The target was a bacterial addiction module antidote protein of the HigA family, the antitoxin half of a toxin–antitoxin pair. Its binding site spanned several helices and adjoining loops, mixing hydrophobic side chains with charged ones.

Target sequence: MSEDRLDPIHPGDILLEEFLAPLGISQNRLARALDVPVSRVAGIVKGERAVTADTALRLAQFFGTSAEMWLGLQSDYDLRVARRAAGEAIRTRIRPLAA

The starting design was an 82-residue minibinder that met this site with its first two helices and the loop between them.

Starting sequence: SADVMPRVPIRLFRHFAREPSYSEVGIMIFHYAESPLLKKIEESEGDPEARAILISLLEDLRAENAVFMEAYREREREKRAQ

Here is the predicted structure of the unmutated complex.
């Protein structure tokens, strides 16, 4: 079970630990800056809500990062979660297209 | 301003590059750390001190990525040989 040693890293962890905390920005201030409800920001930070393309564009505009970075982090998270939940079933139930 | 945003993707790169199971995230972060840094260097022509700092960050990032990519490619070769 060596592949299960690390919990998947949600983009909300990155947002909280690498952006909000070091810059001293509260979730309320971020929500106002992004023009979104605070519940959206809180849900992302808690790892309960995905970073959508809309949110990624808003984060990119505010922080000066790329939207593609945020979506890439979300895609990686989604794949790790999906592999843990259904990876064996997918591998056994779906036959690869013959080369 | 110029210091804060380029440093965050660099820290993320270092974080993910250290974990073999996160190597592909590291590759992605490098791309998104390098691109904005290059743009800021282009925009810093009138500020030699800021430009020198940005170039130093870029050189460090590229050097670190070269080491990371060498290790990554070696691990991928080992997996395929098995």
């Amino acid at each position: 079970m060596s592949e299960d040693r690390l919990d998947p890293i949600h983009p909300g962890d990155i947002l909280l630990e690498e952006f909000l905390a070091p810059l001293g920005i509260s979730q309320n201030r971020l929500a106002r800056a992004l023009d979104v409800p605070v519940s959206r920001v809180a849900g992302i930070v808690k790892g309960e809500r995905a970073v959508t393309a809309d949110t990624a564009l808003r984060l990119a505009q505010f922080f000066g990062t790329s939207a593609e970075m945020w979506l890439g982090l979300q895609s990686d998270y989604d794949l790790r979660v999906a592999r843990r939940a259904a990876g064996e079933a997918i591998r056994t139930r779906i036959r690869p297209l013959a080369a | 301003s110029a210091d804060v945003m380029p440093r965050v993707p660099i820290r993320l790169f270092r974080h993910f590059a250290r974990e073999p199971s996160y190597s592909e995230v590291g590759i992605m972060i490098f791309h998104y750390a390098e691109s904005p840094l290059l743009k800021k260097i282009e925009e810093s022509e009138g500020d030699p001190e800021a430009r020198a700092i940005l170039i130093s960050l870029l050189e460090d990032l590229r050097a670190e990525n070269a080491v990371f990519m060498e290790a990554y490619r070696e691990r991928e070769r080992e997996k395929r040989a098995q």

All structures and changes in binding described here were computed, and none was measured. Each step made one substitution in the best design so far.

The first step, P9L, made the design a far better predicted binder than the start. Proline, in the binder's first helix, had no consistent contact with the target, whereas leucine rested against target T65 and M69. Proline lacks the backbone NH that a helix uses for hydrogen bonding, so leucine may have both steadied the helix and added nonpolar contact. P9L was carried forward.

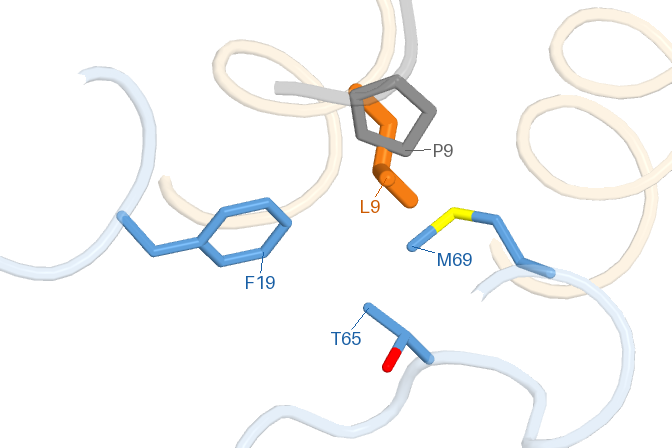
P9L with target F19, T65 and M69, showing the old side chain in gray, the new one in orange and target residues in blue. These views use one predicted model apiece and draw its polar contacts as dashes; the discussion ignores those that don't recur across predictions.

With L12M in place, modelled binding was about the same as for the best design so far. Leucine at this first-helix position touched target I14, and methionine also reached E18, F19 and M69. The flexible chain apparently fitted, but its wider reach brought no clear benefit, and leucine stayed.

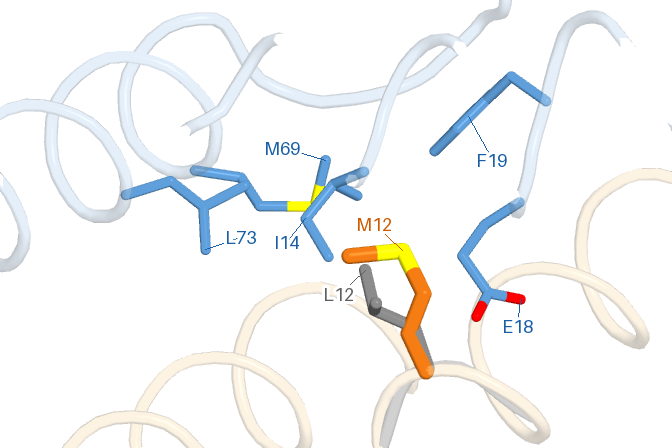
L12M among target I14, E18, F19, M69 and L73.

After L12F, predicted affinity fell sharply. Phenylalanine kept the contact with target I14 and added F19, M69 and L73, but its neighbors paid for that. Binder L9 shifted from target M69 to F19, binder I29 also lost M69, and binder F16 lost target L73. The rigid ring probably crowded side chains that were already well placed, and it was not kept.

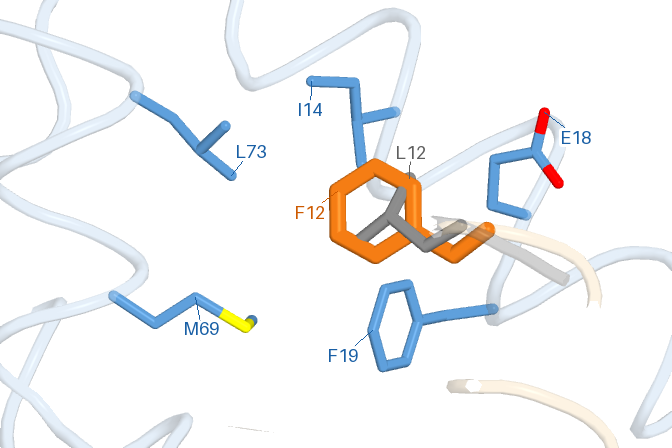
L12F among target I14, E18, F19, M69 and L73.

Relative to the best design so far, S21N gave an equivalent predicted binder. This loop residue traded a contact with target E3 for one with R5, while its backbone hydrogen bond to target R80 survived. A bond made by the main chain need not depend on the side chain, which may explain the tolerance. Serine was retained.

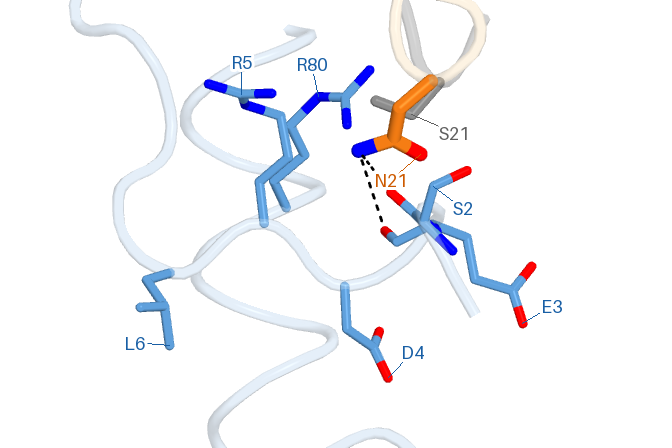
S21N near target E3, R5, L6 and R80.

With H15R, computed binding was stronger. Histidine, in the first helix, had only grazed target I9. Arginine lay against target I14 and formed salt bridges with E17 and E18. Its shape seemed to suit this spot, offering a hydrocarbon stem to the isoleucine and a positive tip to the glutamates. H15R joined P9L in the best design so far.

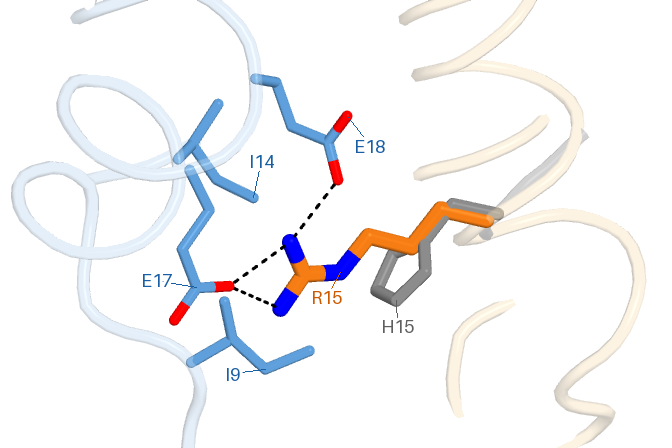
H15R beside target I9, I14, E17 and E18.

On substituting M5A, the expected affinity decreased. Methionine, early in the first helix, had nestled against target F19 and F63, while alanine merely brushed F63 and G64. Binder V4 picked up target L23, but this apparently could not make up for losing a long nonpolar chain against aromatic rings. Methionine stayed.

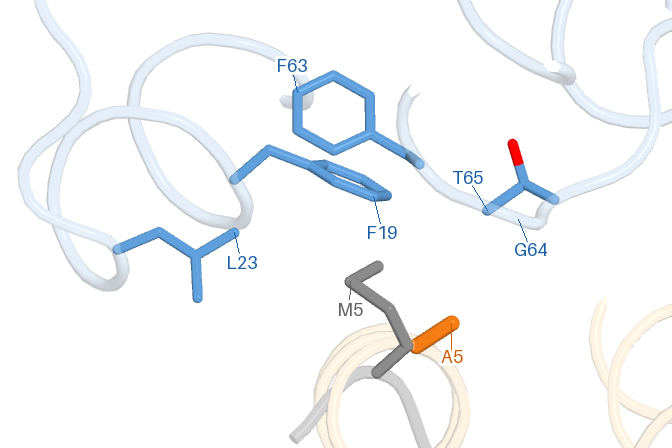
M5A near target F19, L23, F63 and G64.

L12F, now tried with H15R present, made a far poorer predicted binder. Leucine had touched target I14 and M69, and the ring added E18, F19 and L73. Other first-helix residues gained contacts too, yet binder L9 again lost target M69 and binder F16 again lost target L73. The repeated losses supported the idea that the ring disrupted the surrounding packing, and leucine was kept.

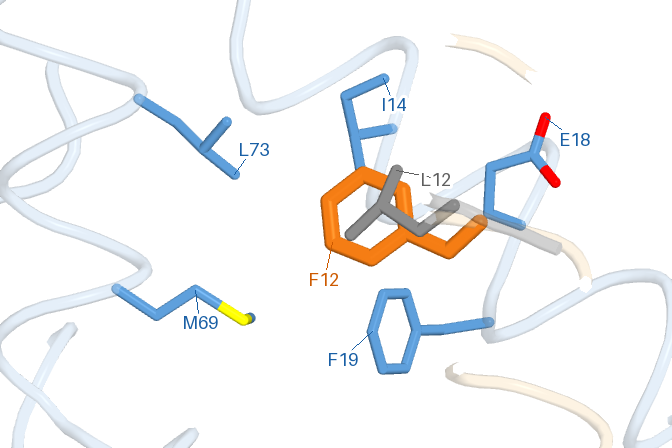
L12F with target I14, E18, F19, M69 and L73 around it.

With S21E in place, modelled binding was essentially unchanged. Glutamate gave up serine's contact with target E3, kept the backbone hydrogen bond to target R80 and added a salt bridge to the same arginine. Pairing charges costs them some of their interaction with water, which may have cancelled the gain. Serine remained.

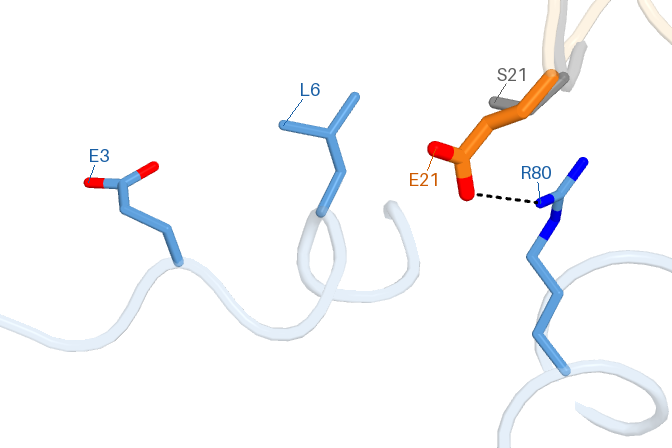
S21E near target E3, L6 and R80.

After P36H, predicted affinity stayed put. Proline, in the second helix, had scarcely reached target G64, and histidine hydrogen-bonded to that residue's backbone. Meanwhile, binder L9 lost target T65, so the changes may have offset each other. Replacing a helical proline was not enough in itself, and the substitution was dropped.

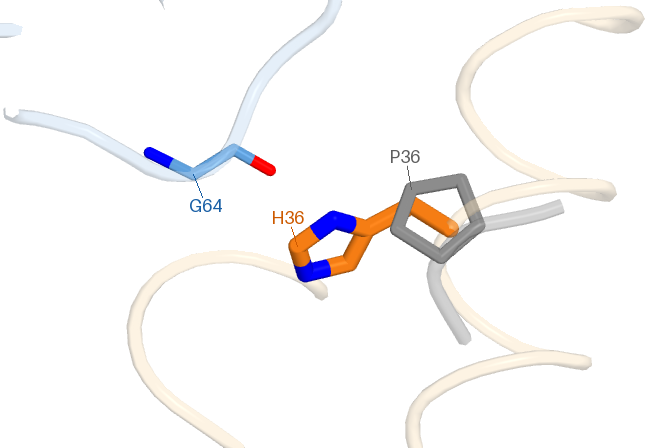
P36H beside target G64.

Compared with the best design so far, R11K yielded an equally good binder in the model. Arginine, in the first helix, had made a salt bridge with target E18, hydrogen-bonded to its backbone and leaned on target P22. Lysine kept only the salt bridge, suggesting that the other contacts added little. Arginine stayed.

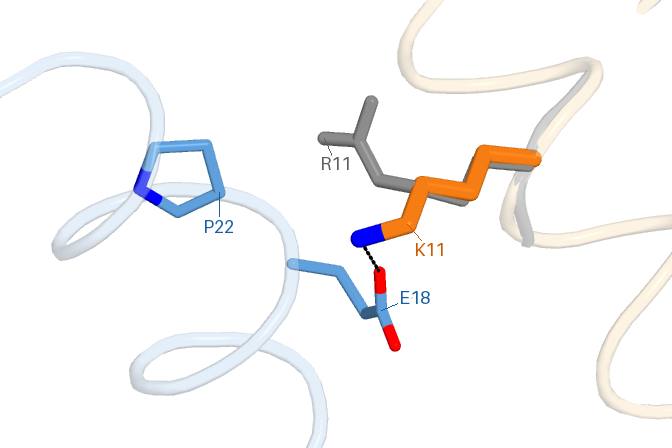
R11K beside target E18 and P22.

With L12I, computed binding was about level with the best design so far. Isoleucine held on to target I14 and exchanged M69 for E18 and F19. Taken with the methionine and phenylalanine results, this pointed to a space that accepted various nonaromatic hydrophobic chains but had trouble with a ring. Leucine was retained.

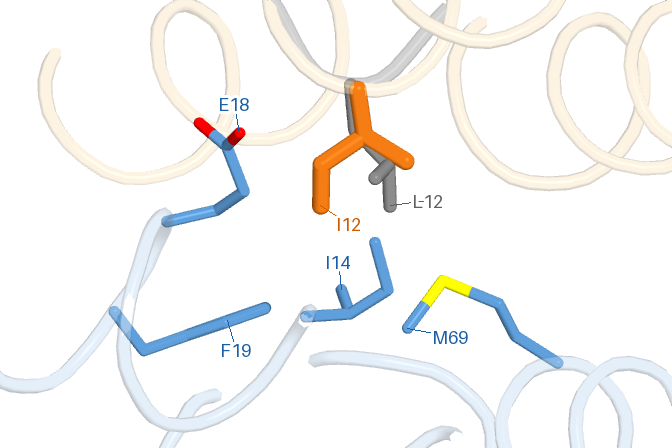
L12I among target I14, E18, F19 and M69.

Following V8K, the expected affinity dropped steeply. Valine, in the first helix, had sat against target F19, whereas lysine touched L23 instead. Binder L9 also lost target T65, and binder R11 lost both target P22 and its hydrogen bond to the E18 backbone. A long, charged chain probably could not settle on this hydrophobic patch and disturbed its neighbors. Valine was kept.

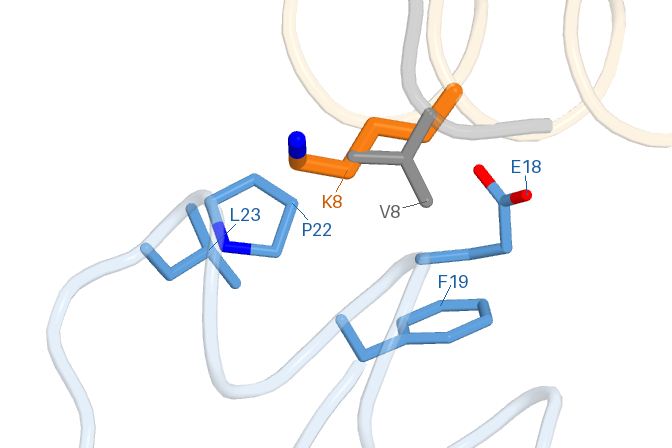
V8K near target E18, F19, P22 and L23.

Y32E left the design a comparable predicted binder. Tyrosine, in the second helix, had lain across target S66, E68 and M69. Glutamate touched target T65, S66 and M69 and hydrogen-bonded to the side chain and backbone of S66. Elsewhere, binder L9 lost contacts while binder L12 and M28 gained some. The new interactions may have balanced the lost packing, and tyrosine stayed.

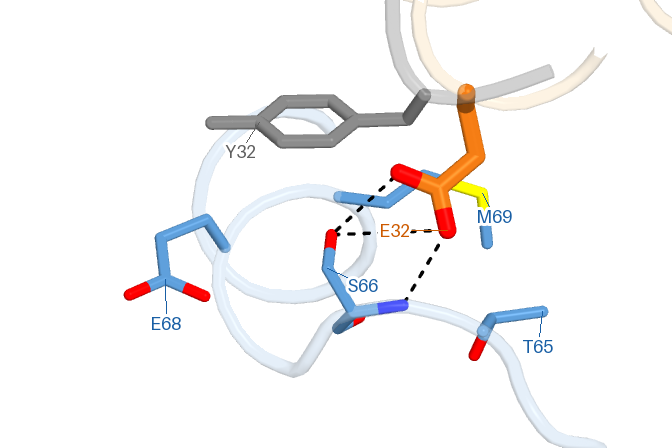
Y32E alongside target T65, S66, E68 and M69.

With R11H in place, modelled binding was much as before. Histidine made a hydrogen bond to target E18 but lacked arginine's salt bridge and its contact with target P22. Even the charge pairing seemed dispensable here, though with nothing gained, arginine remained.

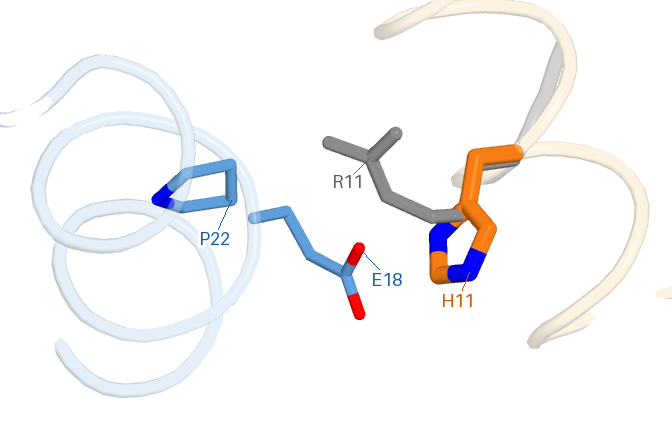
R11H beside target E18 and P22.

After R11N, predicted affinity held steady. Asparagine made no lasting contact with the target, although binder R15 gained packing against target E18 and binder Y22 gained a hydrogen bond to the backbone of target D7. Position 11 appeared to contribute little, perhaps because binder R15 already engaged the same glutamate. The substitution was not adopted.

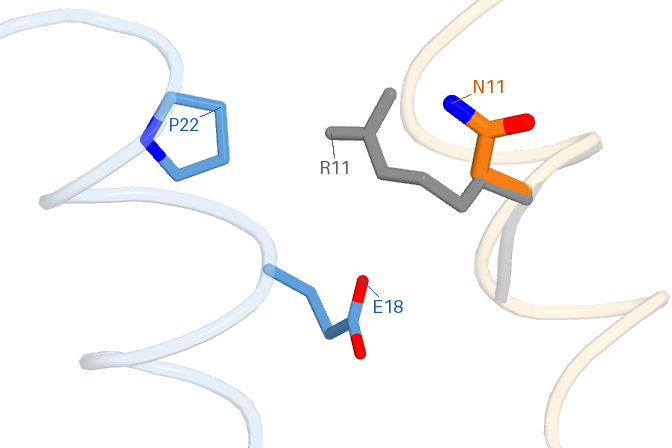
R11N beside target E18 and P22.

Relative to the best design so far, M5K made a much poorer predicted binder. Lysine touched target F63 and G64 but lost methionine's contact with F19, and binder L9 lost target T65. Lysine is about as long as methionine, so reach alone did not seem sufficient. Together with the alanine result, this suggested that the aromatic patch called for both length and nonpolar character. Methionine was kept.

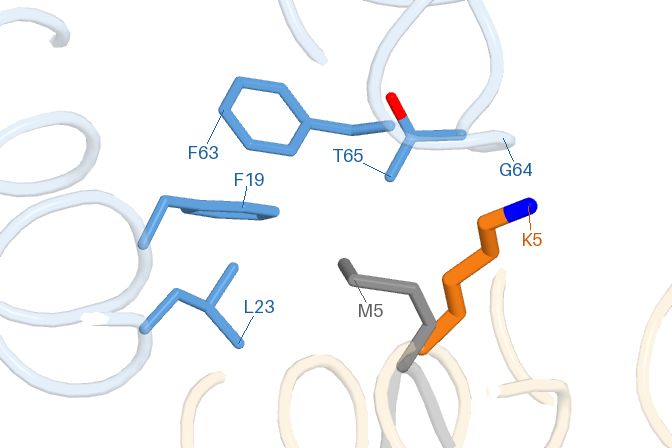
M5K near target F19, L23, F63 and G64.

With Y22D, computed binding was weaker. From the binder's loop, tyrosine had rested on target L6, I9 and R80 and hydrogen-bonded to the backbone of I9. Aspartate offered only a salt bridge to R80, probably too little to replace the ring's broad contact and its hydrogen bond. Tyrosine stayed.

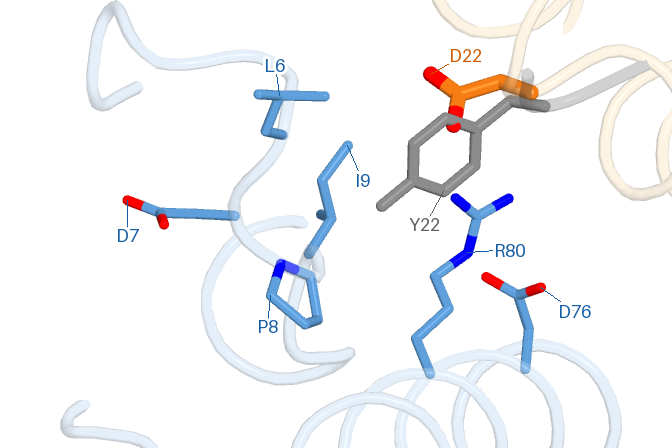
Y22D near target L6, I9, D76 and R80.

The best design overall was P9L+H15R, which had a confidently modelled interface and was predicted to bind far better than the start.

Final sequence: SADVMPRVLIRLFRRFAREPSYSEVGIMIFHYAESPLLKKIEESEGDPEARAILISLLEDLRAENAVFMEAYREREREKRAQ

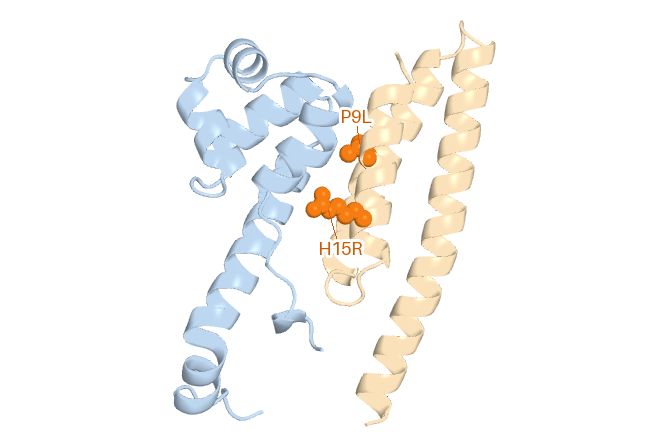
The whole final complex, with the target in pale blue, the binder in pale orange and the P9L+H15R side chains as orange spheres.

Against this target, the predictions favored a hydrophobic face on the binder's first helix: a long nonpolar chain at position 5 for target F19 and F63, valine at 8 for F19, leucine at 9 for T65 and M69, and leucine, isoleucine or methionine at 12 for I14. They also favored arginine at binder position 15, reaching target E17 and E18, and tyrosine at 22, covering target L6, I9 and R80. Binder F16, V25, M28 and I29 lined the interface too, but were never varied. Binder positions 11, 21, 32 and 36 tolerated the substitutions tried, and new hydrogen bonds or salt bridges there brought no clear predicted gain. The things to avoid in the binder were lysine at 5 or 8, alanine at 5, proline at 9, a bulky ring at 12, and aspartate in place of the tyrosine at 22.